# Antibody Fv design against an Acidobacteriota 2Fe-2S ferredoxin-type domain-containing protein

Target sequence: MAAPTTLFRPFTRLVKITILGKEFEVPENNPLLRCFQYLAPEAISYGRFCWNGECQSCRISFDLGDESASRAAISCKLMVQDGMRINGLTSEIRYGLRTLDLPKADE

Starting Fv, numbered sequentially along each chain: VH: EVKLLESGGGLVKPGGSLKLSCTASGITFSKYGMSWVRQIPEKRLEWVASIGFDGDIEYPDSVAGRFTISRDNVRNILYLQMSSLRSEDTALYYCARDPGLVYWGQGTLVTVSS VL: DIVMTQAAFSNPVTLGTSASISCRSTKSLLFNESINRLYWYLQKPGQSPQLLIYQATKRFSGVPNRFSSSGSGTDFTLRISRVEAEDVGVYYCAQDYDLPFTFGGGTKLEIK

Predicted starting complex, target first:
């Protein structure tokens, strides 16, 4: 089934995030799961995600730098912001992002 | 130095309304989500509301429909509008900065009593 | 809702010795086999809570290394080596694994 990439909210800029320590540039004004889809369109589009906040498949843990702690959030509803650092991913997201050469556990 | 200061607490009758404020300084307020947490004296803490940097809002069932969290990113103020107050809403109300509730204010006392 | 359970009092401790405070949850807080969604807060007498530990094991900035935390899933322990007078207060665990976010009932640390 074709990926729903046409559902991106309008953006004119990319913002910088890190995923498990690796930097990426992703569309502003979009939920984080949509930003994961931007980075890995096929795998994320065909992943088992509800895209409506009802399931837990898109959960992540993030922080905003040295003056914050982390918290959990569901990436299908969490709007991306510059400097967001993604420290934990569900198995579904990690598999969907497998082409990004993310660090393995304990690497 | 980050400072959070709550205000607006007081004595109110059951069924009444009250609006709390939390003034933030020493941070880029618009960057961060904020939460309200309450503490019943000599009792546990209870999460009451959260608002994201972009305005996304969550409430527990105990206050949903009665409380409204909001923010003014120009004035750096977090609000909690409380209505249909009950005696069990009596507590010290803190604001705290997300992620992880790393900074807390001193709290403002709300007493709901006949 | 996830219930977080703590004993109301710790074993009283002598200054300079170690203390342990336990927390249990009714549901595993282990997020995707890597991150426990558990926090520890300290509320000193007359003060608001302050964050000590997040993700079950990470000390927040400025927290002394004599505070440490261990555990996974449903059982967690905060340890304080070389307890100091300033450590007196109530220790709360909390979870953000599921909504609603919930806190334990608190454990009061007492010095002999």
């Amino acid at each position: 089934m074709a990926a729903p990439t046409t559902l991106f909210r309008p953006f004119t800029r990319l913002v910088k995030i890190t995923i498990l320590g690796k930097e990426f540039e992703v569309p502003e004004n979009n939920p984080l799961l949509r930003c994961f889809q931007y980075l890995a369109p096929e795998a994320i589009s065909y992943g088992r995600f509800c895209w409506n906040g009802e399931c837990q498949s898109c959960r992540i843990s993030f922080d905003l730098g040295d003056e914050s702690a982390s918290r959990a959030a569901i990436s299908c509803k969490l709007m991306v912001q510059d400097g967001m650092r993604i420290n934990g991913l569900t198995s579904e997201i990690r598999y969907g992002l497998r082409t990004l050469d993310l660090p393995k556990a304990d690497e | 130095e980050v400072k959070l200061l709550e205000s607006g607490g007081g004595l109110v009758k059951p069924g009444g309304s009250l609006k709390l404020s939390c003034t933030a300084s020493g941070i880029t307020f618009s960057k961060y989500g904020m939460s309200w947490v309450r503490q019943i004296p000599e009792k546990r803490l209870e999460w009451v509301a959260s608002i994201g940097f972009d305005g996304d809002i969550e409430y527990p069932d105990s206050v949903a429909g009665r409380f409204t969290i909001s923010r003014d990113n120009v004035r750096n103020i977090l609000y909690l509008q409380m209505s249909s107050l009950r005696s069990e809403d009596t507590a010290l109300y803190y604001c705290a900065r997300d992620p992880g509730l790393v900074y807390w204010g001193q709290g403002t006392l709300v007493t709901v009593s006949s | 809702d996830i219930v977080m359970t703590q004993a109301a009092f710790s074993n009283p401790v002598t200054l300079g010795t170690s203390a342990s405070i336990s927390c249990r949850s009714t549901k595993s807080l282990l997020f995707n086999e890597s991150i426990n969604r558990l926090y520890w807060y300290l509320q000193k007498p007359g003060q608001s809570p302050q964050l000590l530990i997040y993700q079950a094991t990470k000390r927040f900035s400025g927290v002394p290394n004599r505070f440490s935390s261990s555990g996974s899933g449903t059982d967690f322990t905060l340890r304080i080596s070389r307890v100091e007078a300033e450590d007196v207060g109530v220790y709360y665990c909390a979870q953000d694994y599921d909504l609603p976010f919930t806190f334990g009932g608190g454990t009061k640390l007492e010095i002999k």

All structures and changes in binding are computed predictions, unconfirmed by measurement.

Candidate 1. Predicted affinity after changing VL tyrosine 54 to histidine is essentially unchanged. This framework tyrosine lies against target Ala69 and Ser70; histidine keeps the Ala69 contact and hydrogen-bonds to the Ser70 backbone. Losses elsewhere, including VL Asn32's contacts with target Thr90 and Ser91, may offset that bond. The starting design remains the incumbent.

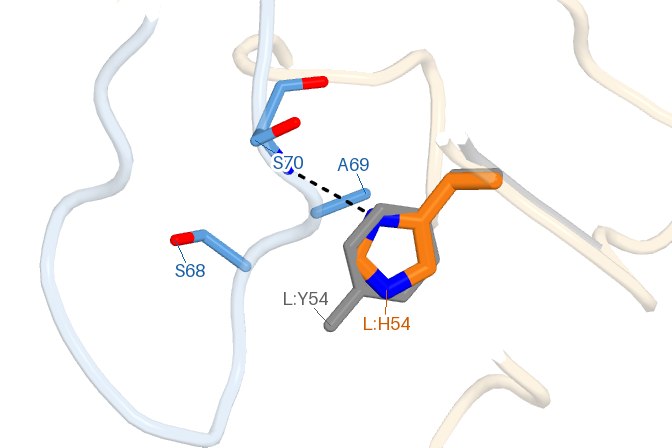
VL tyrosine 54 to histidine beside target Ser68, Ala69 and Ser70, with the old side chain gray, the new one orange and the target blue. The close-ups each come from a single predicted structure, whose polar contacts are dashed; only those that persist from model to model count as bonds in the text.

Candidate 2. The variant with VH aspartate 54 to serine, VL tyrosine 54 to methionine and VL phenylalanine 60 to alanine has a far looser predicted grip. In the incumbent, VH Asp54 touches target Met79, while the two VL rings cover target Ser68 to Ser70. Removing both rings may leave that loop unsupported, but the model finds no reliable placement to examine.

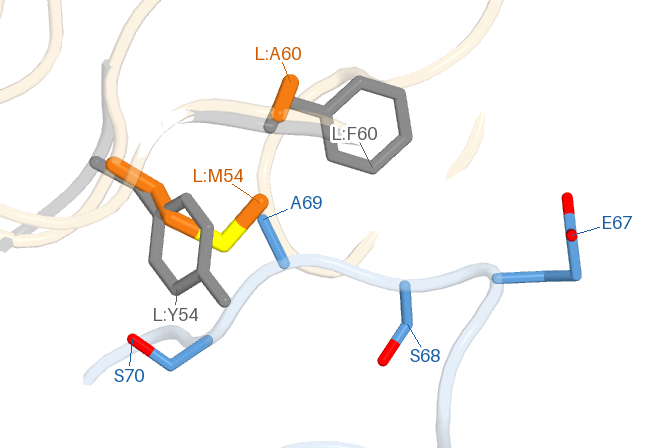
VL tyrosine 54 to methionine and phenylalanine 60 to alanine, overlaid on the earlier pose near target Glu67 to Ser70.

Candidate 3. With VH lysine 31 to serine, VL phenylalanine 31 to aspartate and VL phenylalanine 60 to serine, the binder is predicted to bind far less tightly. The original residues rest against target Leu64, the patch formed by Arg59 to Ser61 and Gly88 to Thr90, and Ser68, respectively. Short polar side chains plausibly sacrifice too much packing, though the resulting pose is uncertain.

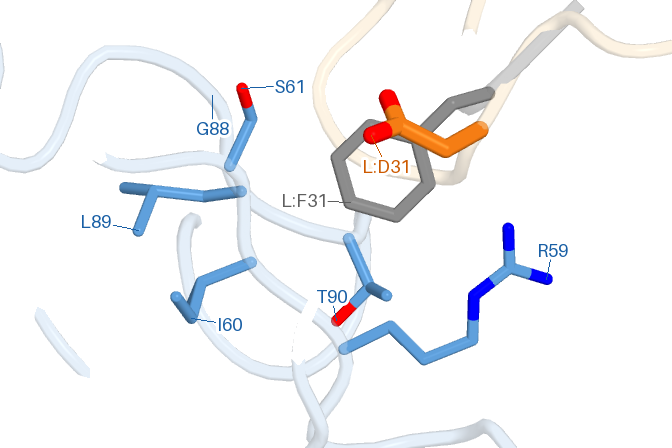
VL phenylalanine 31 to aspartate, overlaid on the earlier pose near target Arg59 to Ser61 and Gly88 to Thr90.

Candidate 4. Computed affinity after changing VL phenylalanine 60 to tyrosine is about the same. This CDR-L2 ring still meets target Ser68, and the added hydroxyl bonds to the target's Glu67 backbone. A surface hydrogen bond may do little more than replace one with water. The incumbent stays.

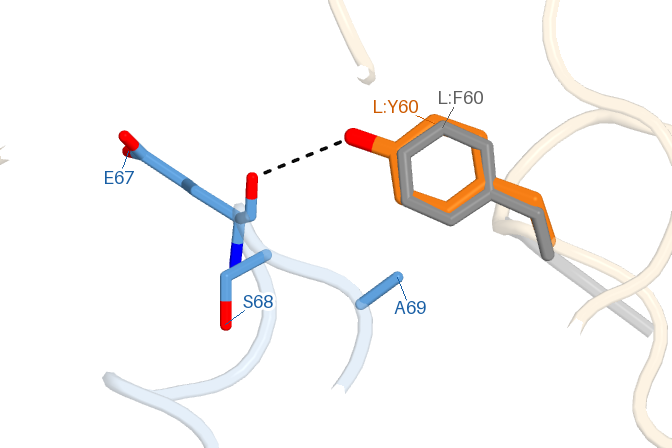
VL phenylalanine 60 to tyrosine beside target Glu67, Ser68 and Ala69.

Candidate 5. The variant with VH proline 99 to aspartate, VL phenylalanine 31 to leucine and VL phenylalanine 60 to tyrosine has a tighter predicted grip. In CDR-H3, Asp99 gives up proline's broad packing, including target Phe62 and Leu64, but hydrogen-bonds to Ser68 and retains the backbone bond with Ala69. VL Leu31 keeps target Arg59 to Ser61 and Gly88 while releasing Leu89 and Thr90. VL Tyr60 again bonds to Glu67. Since tyrosine alone was neutral, the gain probably involves one or both of the others. All three enter the new incumbent.

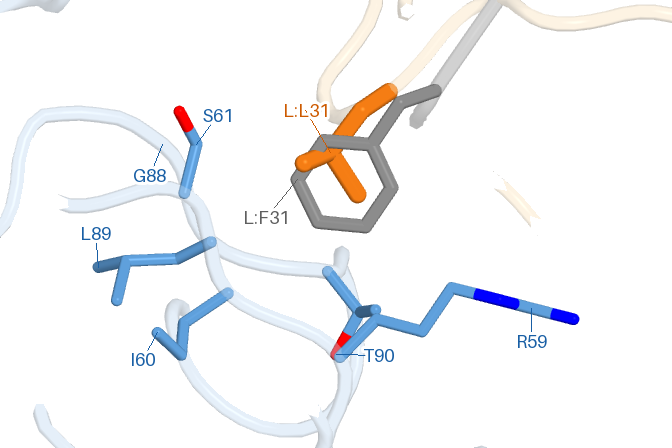
VL phenylalanine 31 to leucine beside target Arg59 to Ser61 and Gly88 to Thr90.

Candidate 6. With VL serine 34 to phenylalanine, tyrosine 54 to glutamate and phenylalanine 101 to tryptophan, the binder is expected to bind much less tightly. Ser34 has no lasting target contact, Tyr54 meets target Ala69, and Phe101 meets target Arg71. Added bulk or the new charge could be responsible; without a dependable complex, the cause is unresolved.

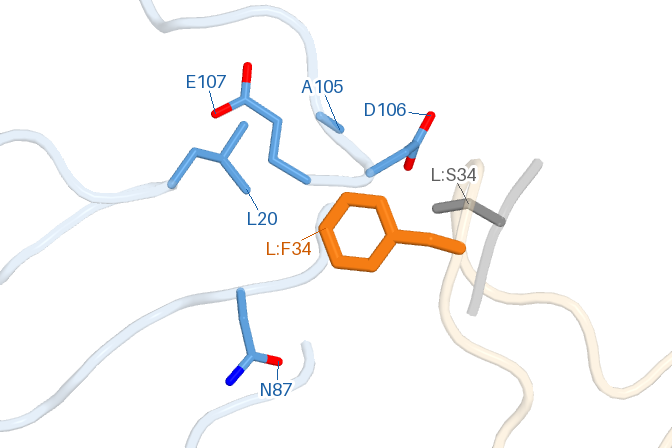
VL serine 34 to phenylalanine, overlaid on the earlier pose near target Leu20, Asn87 and Asp106.

Candidate 7. Predicted affinity after VH phenylalanine 53 to histidine, VL serine 34 to asparagine and VL tyrosine 54 to histidine is improved. In CDR-H2, His53 preserves the ring's contact with target Met79 and Gln81 and adds hydrogen bonds to both, suggesting that a polar ring suits this site. Neighboring VH Asp54 also gains a bond to the Met79 backbone. VL Asn34 only grazes target Asp106, and VL His54 makes the Ser70 bond seen in the neutral first candidate. No replacement can take sole credit, and all three join the incumbent.

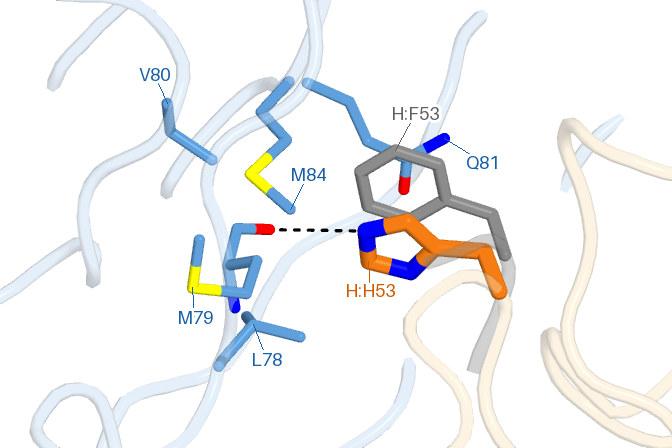
VH phenylalanine 53 to histidine beside target Leu78 to Gln81 and Met84.

Candidate 8. The variant with VH aspartate 54 to leucine, aspartate 56 to glutamate and tyrosine 103 to phenylalanine has a looser modelled grip. Leu54 still touches target Met79 but cannot hydrogen-bond to its backbone. Glu56 takes up such a bond, abandoning Asp56's salt bridge with target Lys77, which may be a poor exchange. Neither residue at VH 103 steadily contacts the target.

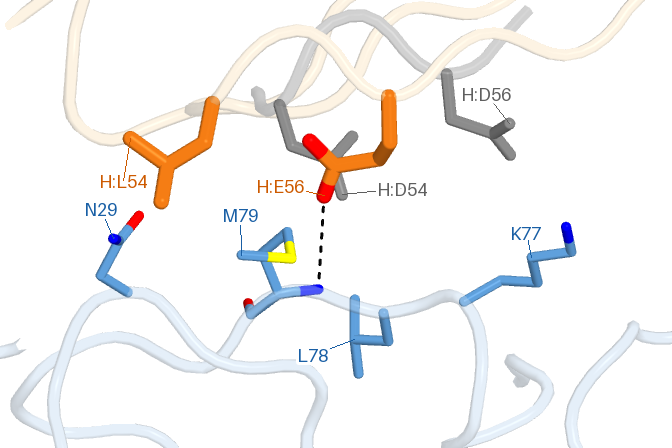
VH aspartate 54 to leucine and aspartate 56 to glutamate near target Lys77, Leu78 and Met79.

Candidate 9. With VH aspartate 54 to serine, VH glycine 100 to serine and VL leucine 31 to glutamate, the binder is predicted to bind less tightly. VL Glu31 gains a salt bridge with target Arg59 and a bond to Ser61 but loses the Ile60 contact. VH Ser100 bonds to target Ser70, which glycine only skims. Meanwhile, VH Ser54 loses the bond to target Met79, and VH Asp99 its bond to Ser68. The new polar contacts apparently fail to repay these losses.

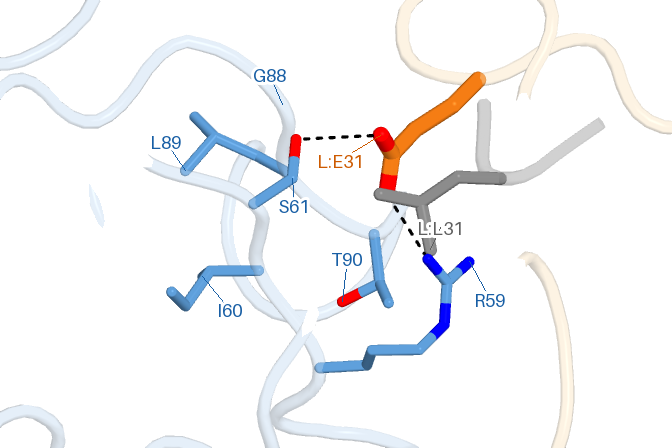
VL leucine 31 to glutamate beside target Arg59 to Ser61 and Gly88 to Thr90.

Candidate 10. Computed affinity after VL asparagine 34 to glutamine, isoleucine 35 to alanine and glutamine 55 to proline is reduced. Positions 34 and 35 have at most glancing contacts before and after. In CDR-L2, proline cannot reproduce Gln55's hydrogen bond to target Ser70, a plausible contributor. VL Leu31 also slips from target Ile60 and Gly88, and VL Tyr97 loses its bond to Arg59.

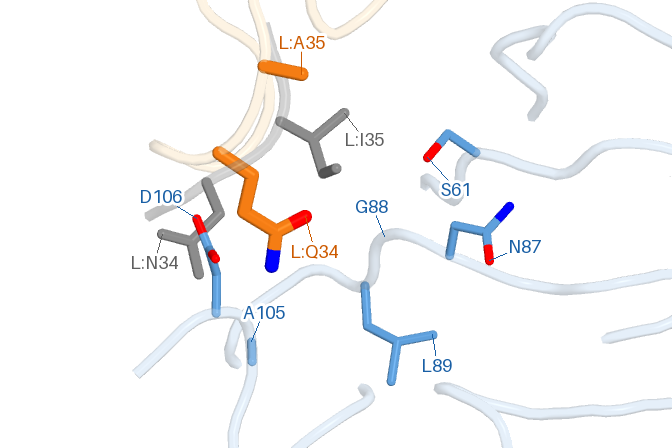
VL asparagine 34 to glutamine and isoleucine 35 to alanine near target Ser61, Asn87 to Leu89 and Asp106.

Candidate 11. The VL aspartate 96 to valine variant has a far looser predicted grip. In CDR-L3, Asp96 sits against target Ala72 and hydrogen-bonds to its backbone. Valine's side chain cannot accept that bond, and the complex is no longer modelled reliably. Because this replacement stands alone, it marks Asp96 as a likely anchor.

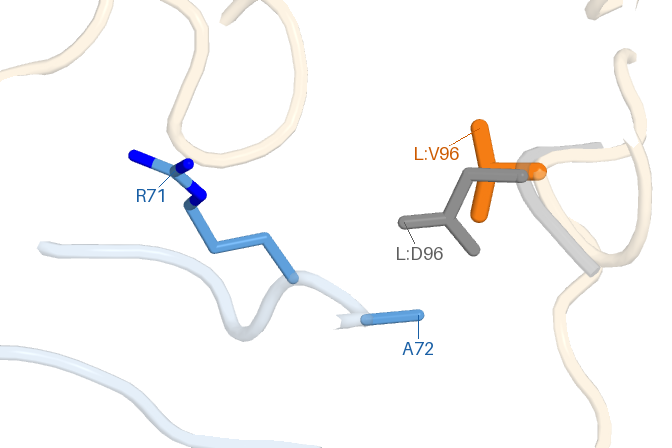
VL aspartate 96 to valine beside target Arg71 and Ala72.

Candidate 12. With VH glycine 100 to alanine, VH valine 102 to alanine and VL histidine 54 to threonine, the binder is expected to bind far less tightly. All three positions border target Ala69. Smaller replacements for Val102 and His54 may uncover it and forfeit histidine's bond to Ser70, while a methyl at Gly100 may crowd the loop. No trustworthy pose distinguishes these possibilities.

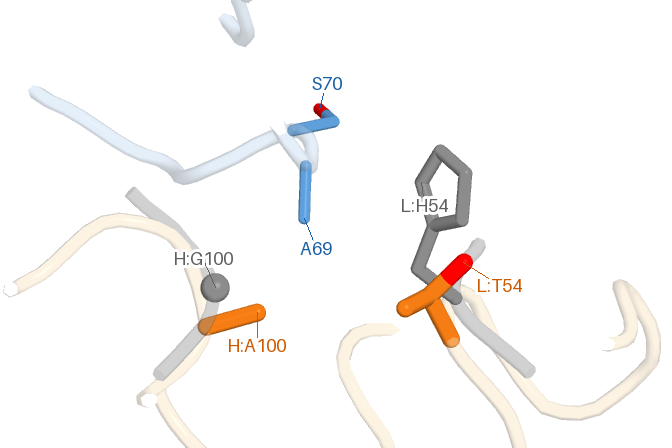
VH glycine 100 to alanine and VL histidine 54 to threonine beside target Ala69 and Ser70.

Candidate 13. Predicted affinity after VH lysine 31 to leucine, VH histidine 53 to glutamate and VL tyrosine 39 to aspartate is sharply reduced. Lys31 bonds to target Gln81 through its backbone, which leucine could preserve. Likelier costs are the loss of His53's ring against target Met79 and Gln81 and of Tyr39's reach to the Ser70 backbone, although the variant's placement is unresolved.

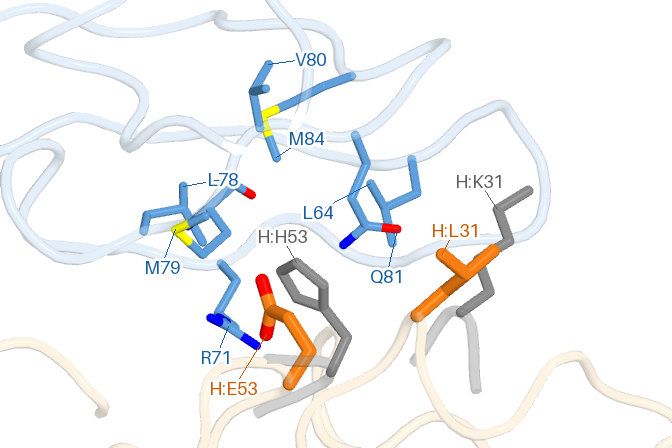
VH histidine 53 to glutamate and lysine 31 to leucine near target Leu64, Met79 and Gln81.

Candidate 14. The variant with VH arginine 97 to alanine, VH glycine 100 to serine and VL tyrosine 39 to leucine has a much looser modelled grip. Arg97 and Tyr39 bond to the target backbone at Glu67 and Ser70, respectively, and neither replacement can. Ser100 still allowed a complex in candidate 9, so the other two are likelier reasons that no credible one emerges here.

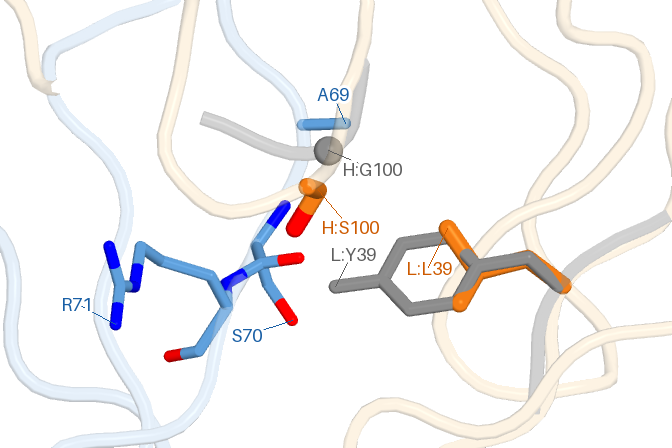
VH glycine 100 to serine and VL tyrosine 39 to leucine, overlaid on the earlier pose near target Ala69 to Arg71.

Candidate 15. With VL aspartate 96 to arginine, the binder is predicted to bind far less tightly. Arginine removes the acceptor for the target's Ala72 backbone and brings positive charge near target Arg71. The pose is again uncertain, but the shared result with valine suggests that losing the small carboxylate is what matters.

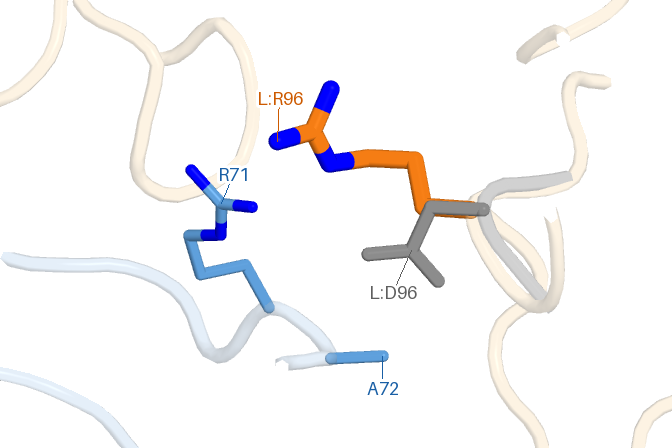
VL aspartate 96 to arginine, overlaid on the earlier pose near target Arg71 and Ala72.

Candidate 16. Computed affinity after VH aspartate 98 to serine, VH valine 102 to threonine and VL tyrosine 60 to leucine is reduced. Ser98 loses the salt bridge with target Arg71. Leu60 loses the Glu67 bond and only brushes target Ala69, which Thr102 still contacts. The missing charge pair and ring are both plausible causes.

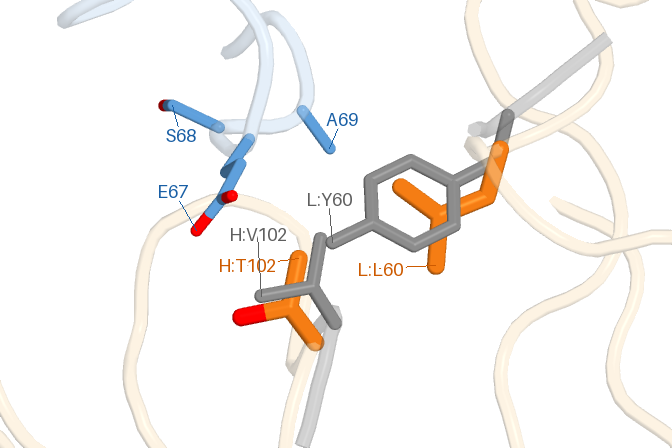
VL tyrosine 60 to leucine and VH valine 102 to threonine beside target Glu67 to Ala69.

Candidate 17. The VL arginine 37 to leucine variant has a tighter predicted grip. In CDR-L1, Arg37 hydrogen-bonds to target Ser70 and lies against Arg71 and Ala72; leucine keeps only Ala72. VL His54 now bonds to the Ser70 side chain and VL Gln55 to target Ser61, though VH Asp99 loses its backbone bond with Ala69. Removing a positive charge beside Arg71 probably helps, as may freeing Ser70 for another partner. This becomes the incumbent.

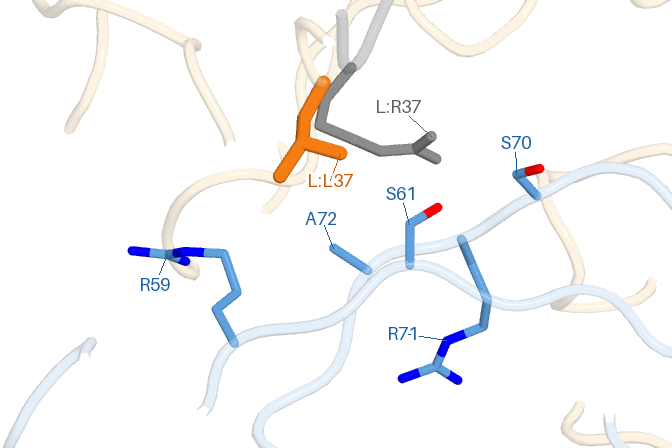
VL arginine 37 to leucine near target Arg59, Ser61 and Ser70 to Ala72.

Candidate 18. With VH lysine 31 to glycine, VH aspartate 99 to tyrosine and VL leucine 37 to valine, the binder is expected to bind less tightly. Gly31 keeps the backbone bond to target Gln81 but loses Leu64. Tyr99 trades the Ser68 bond for packing against target Phe62, Leu64 and Arg71. Val37 still meets Ala72, but VL Asp96 leaves that residue for a salt bridge with Arg71, and displacing this anchor may contribute.

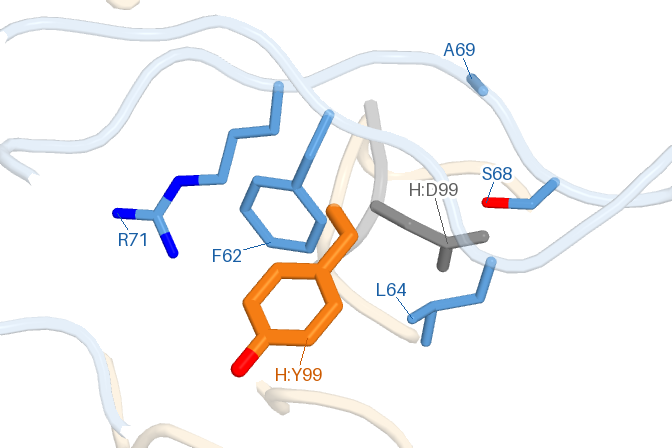
VH aspartate 99 to tyrosine beside target Phe62, Leu64, Ser68, Ala69 and Arg71.

Candidate 17 is the best design overall, with a confidently modelled interface and far stronger predicted binding than the start. It carries VH His53 and Asp99 with VL Leu31, Asn34, Leu37, His54 and Tyr60.

Final Fv: VH: EVKLLESGGGLVKPGGSLKLSCTASGITFSKYGMSWVRQIPEKRLEWVASIGHDGDIEYPDSVAGRFTISRDNVRNILYLQMSSLRSEDTALYYCARDDGLVYWGQGTLVTVSS VL: DIVMTQAAFSNPVTLGTSASISCRSTKSLLLNENINLLYWYLQKPGQSPQLLIHQATKRYSGVPNRFSSSGSGTDFTLRISRVEAEDVGVYYCAQDYDLPFTFGGGTKLEIK

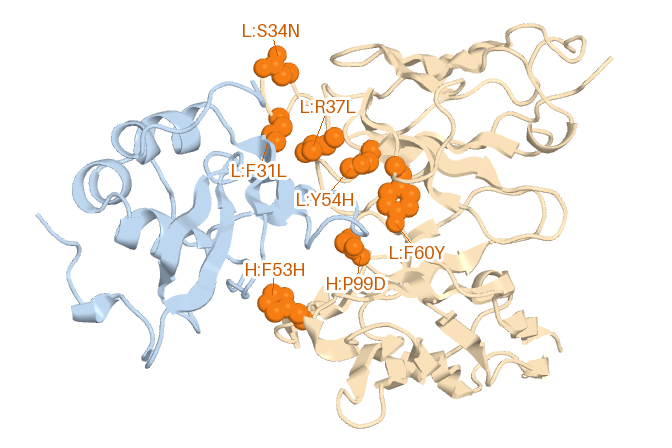
The final complex, with the target pale blue, the binder pale orange and side chains that differ from the start as orange spheres.

The predictions favor a binder that supplies hydrogen-bond partners along the target's Glu67 to Ala72 stretch. The firmest evidence, from single replacements, supports aspartate at VL 96 for the Ala72 backbone and leucine over arginine at VL 37. Combined replacements suggest keeping VH Arg97 for target Glu67, VH Asp99 for Ser68, VH Asp98 for Arg71, and VL Tyr39 and Gln55 for Ser70. Rings appear preferred at VL 54 and 60, where histidine and tyrosine, respectively, are each neutral alone.

On the flanks, the predictions favor a hydrophobic residue at VL 31 against target Arg59 and Ile60, a long side chain at VH 31 along Leu64, and a polar ring at VH 53 with aspartate at VH 54 for Met79 and Gln81. They argue against positive charge at VL 37 or 96, stripping rings from the central loop, and adding salt bridges at the expense of existing packing and backbone bonds.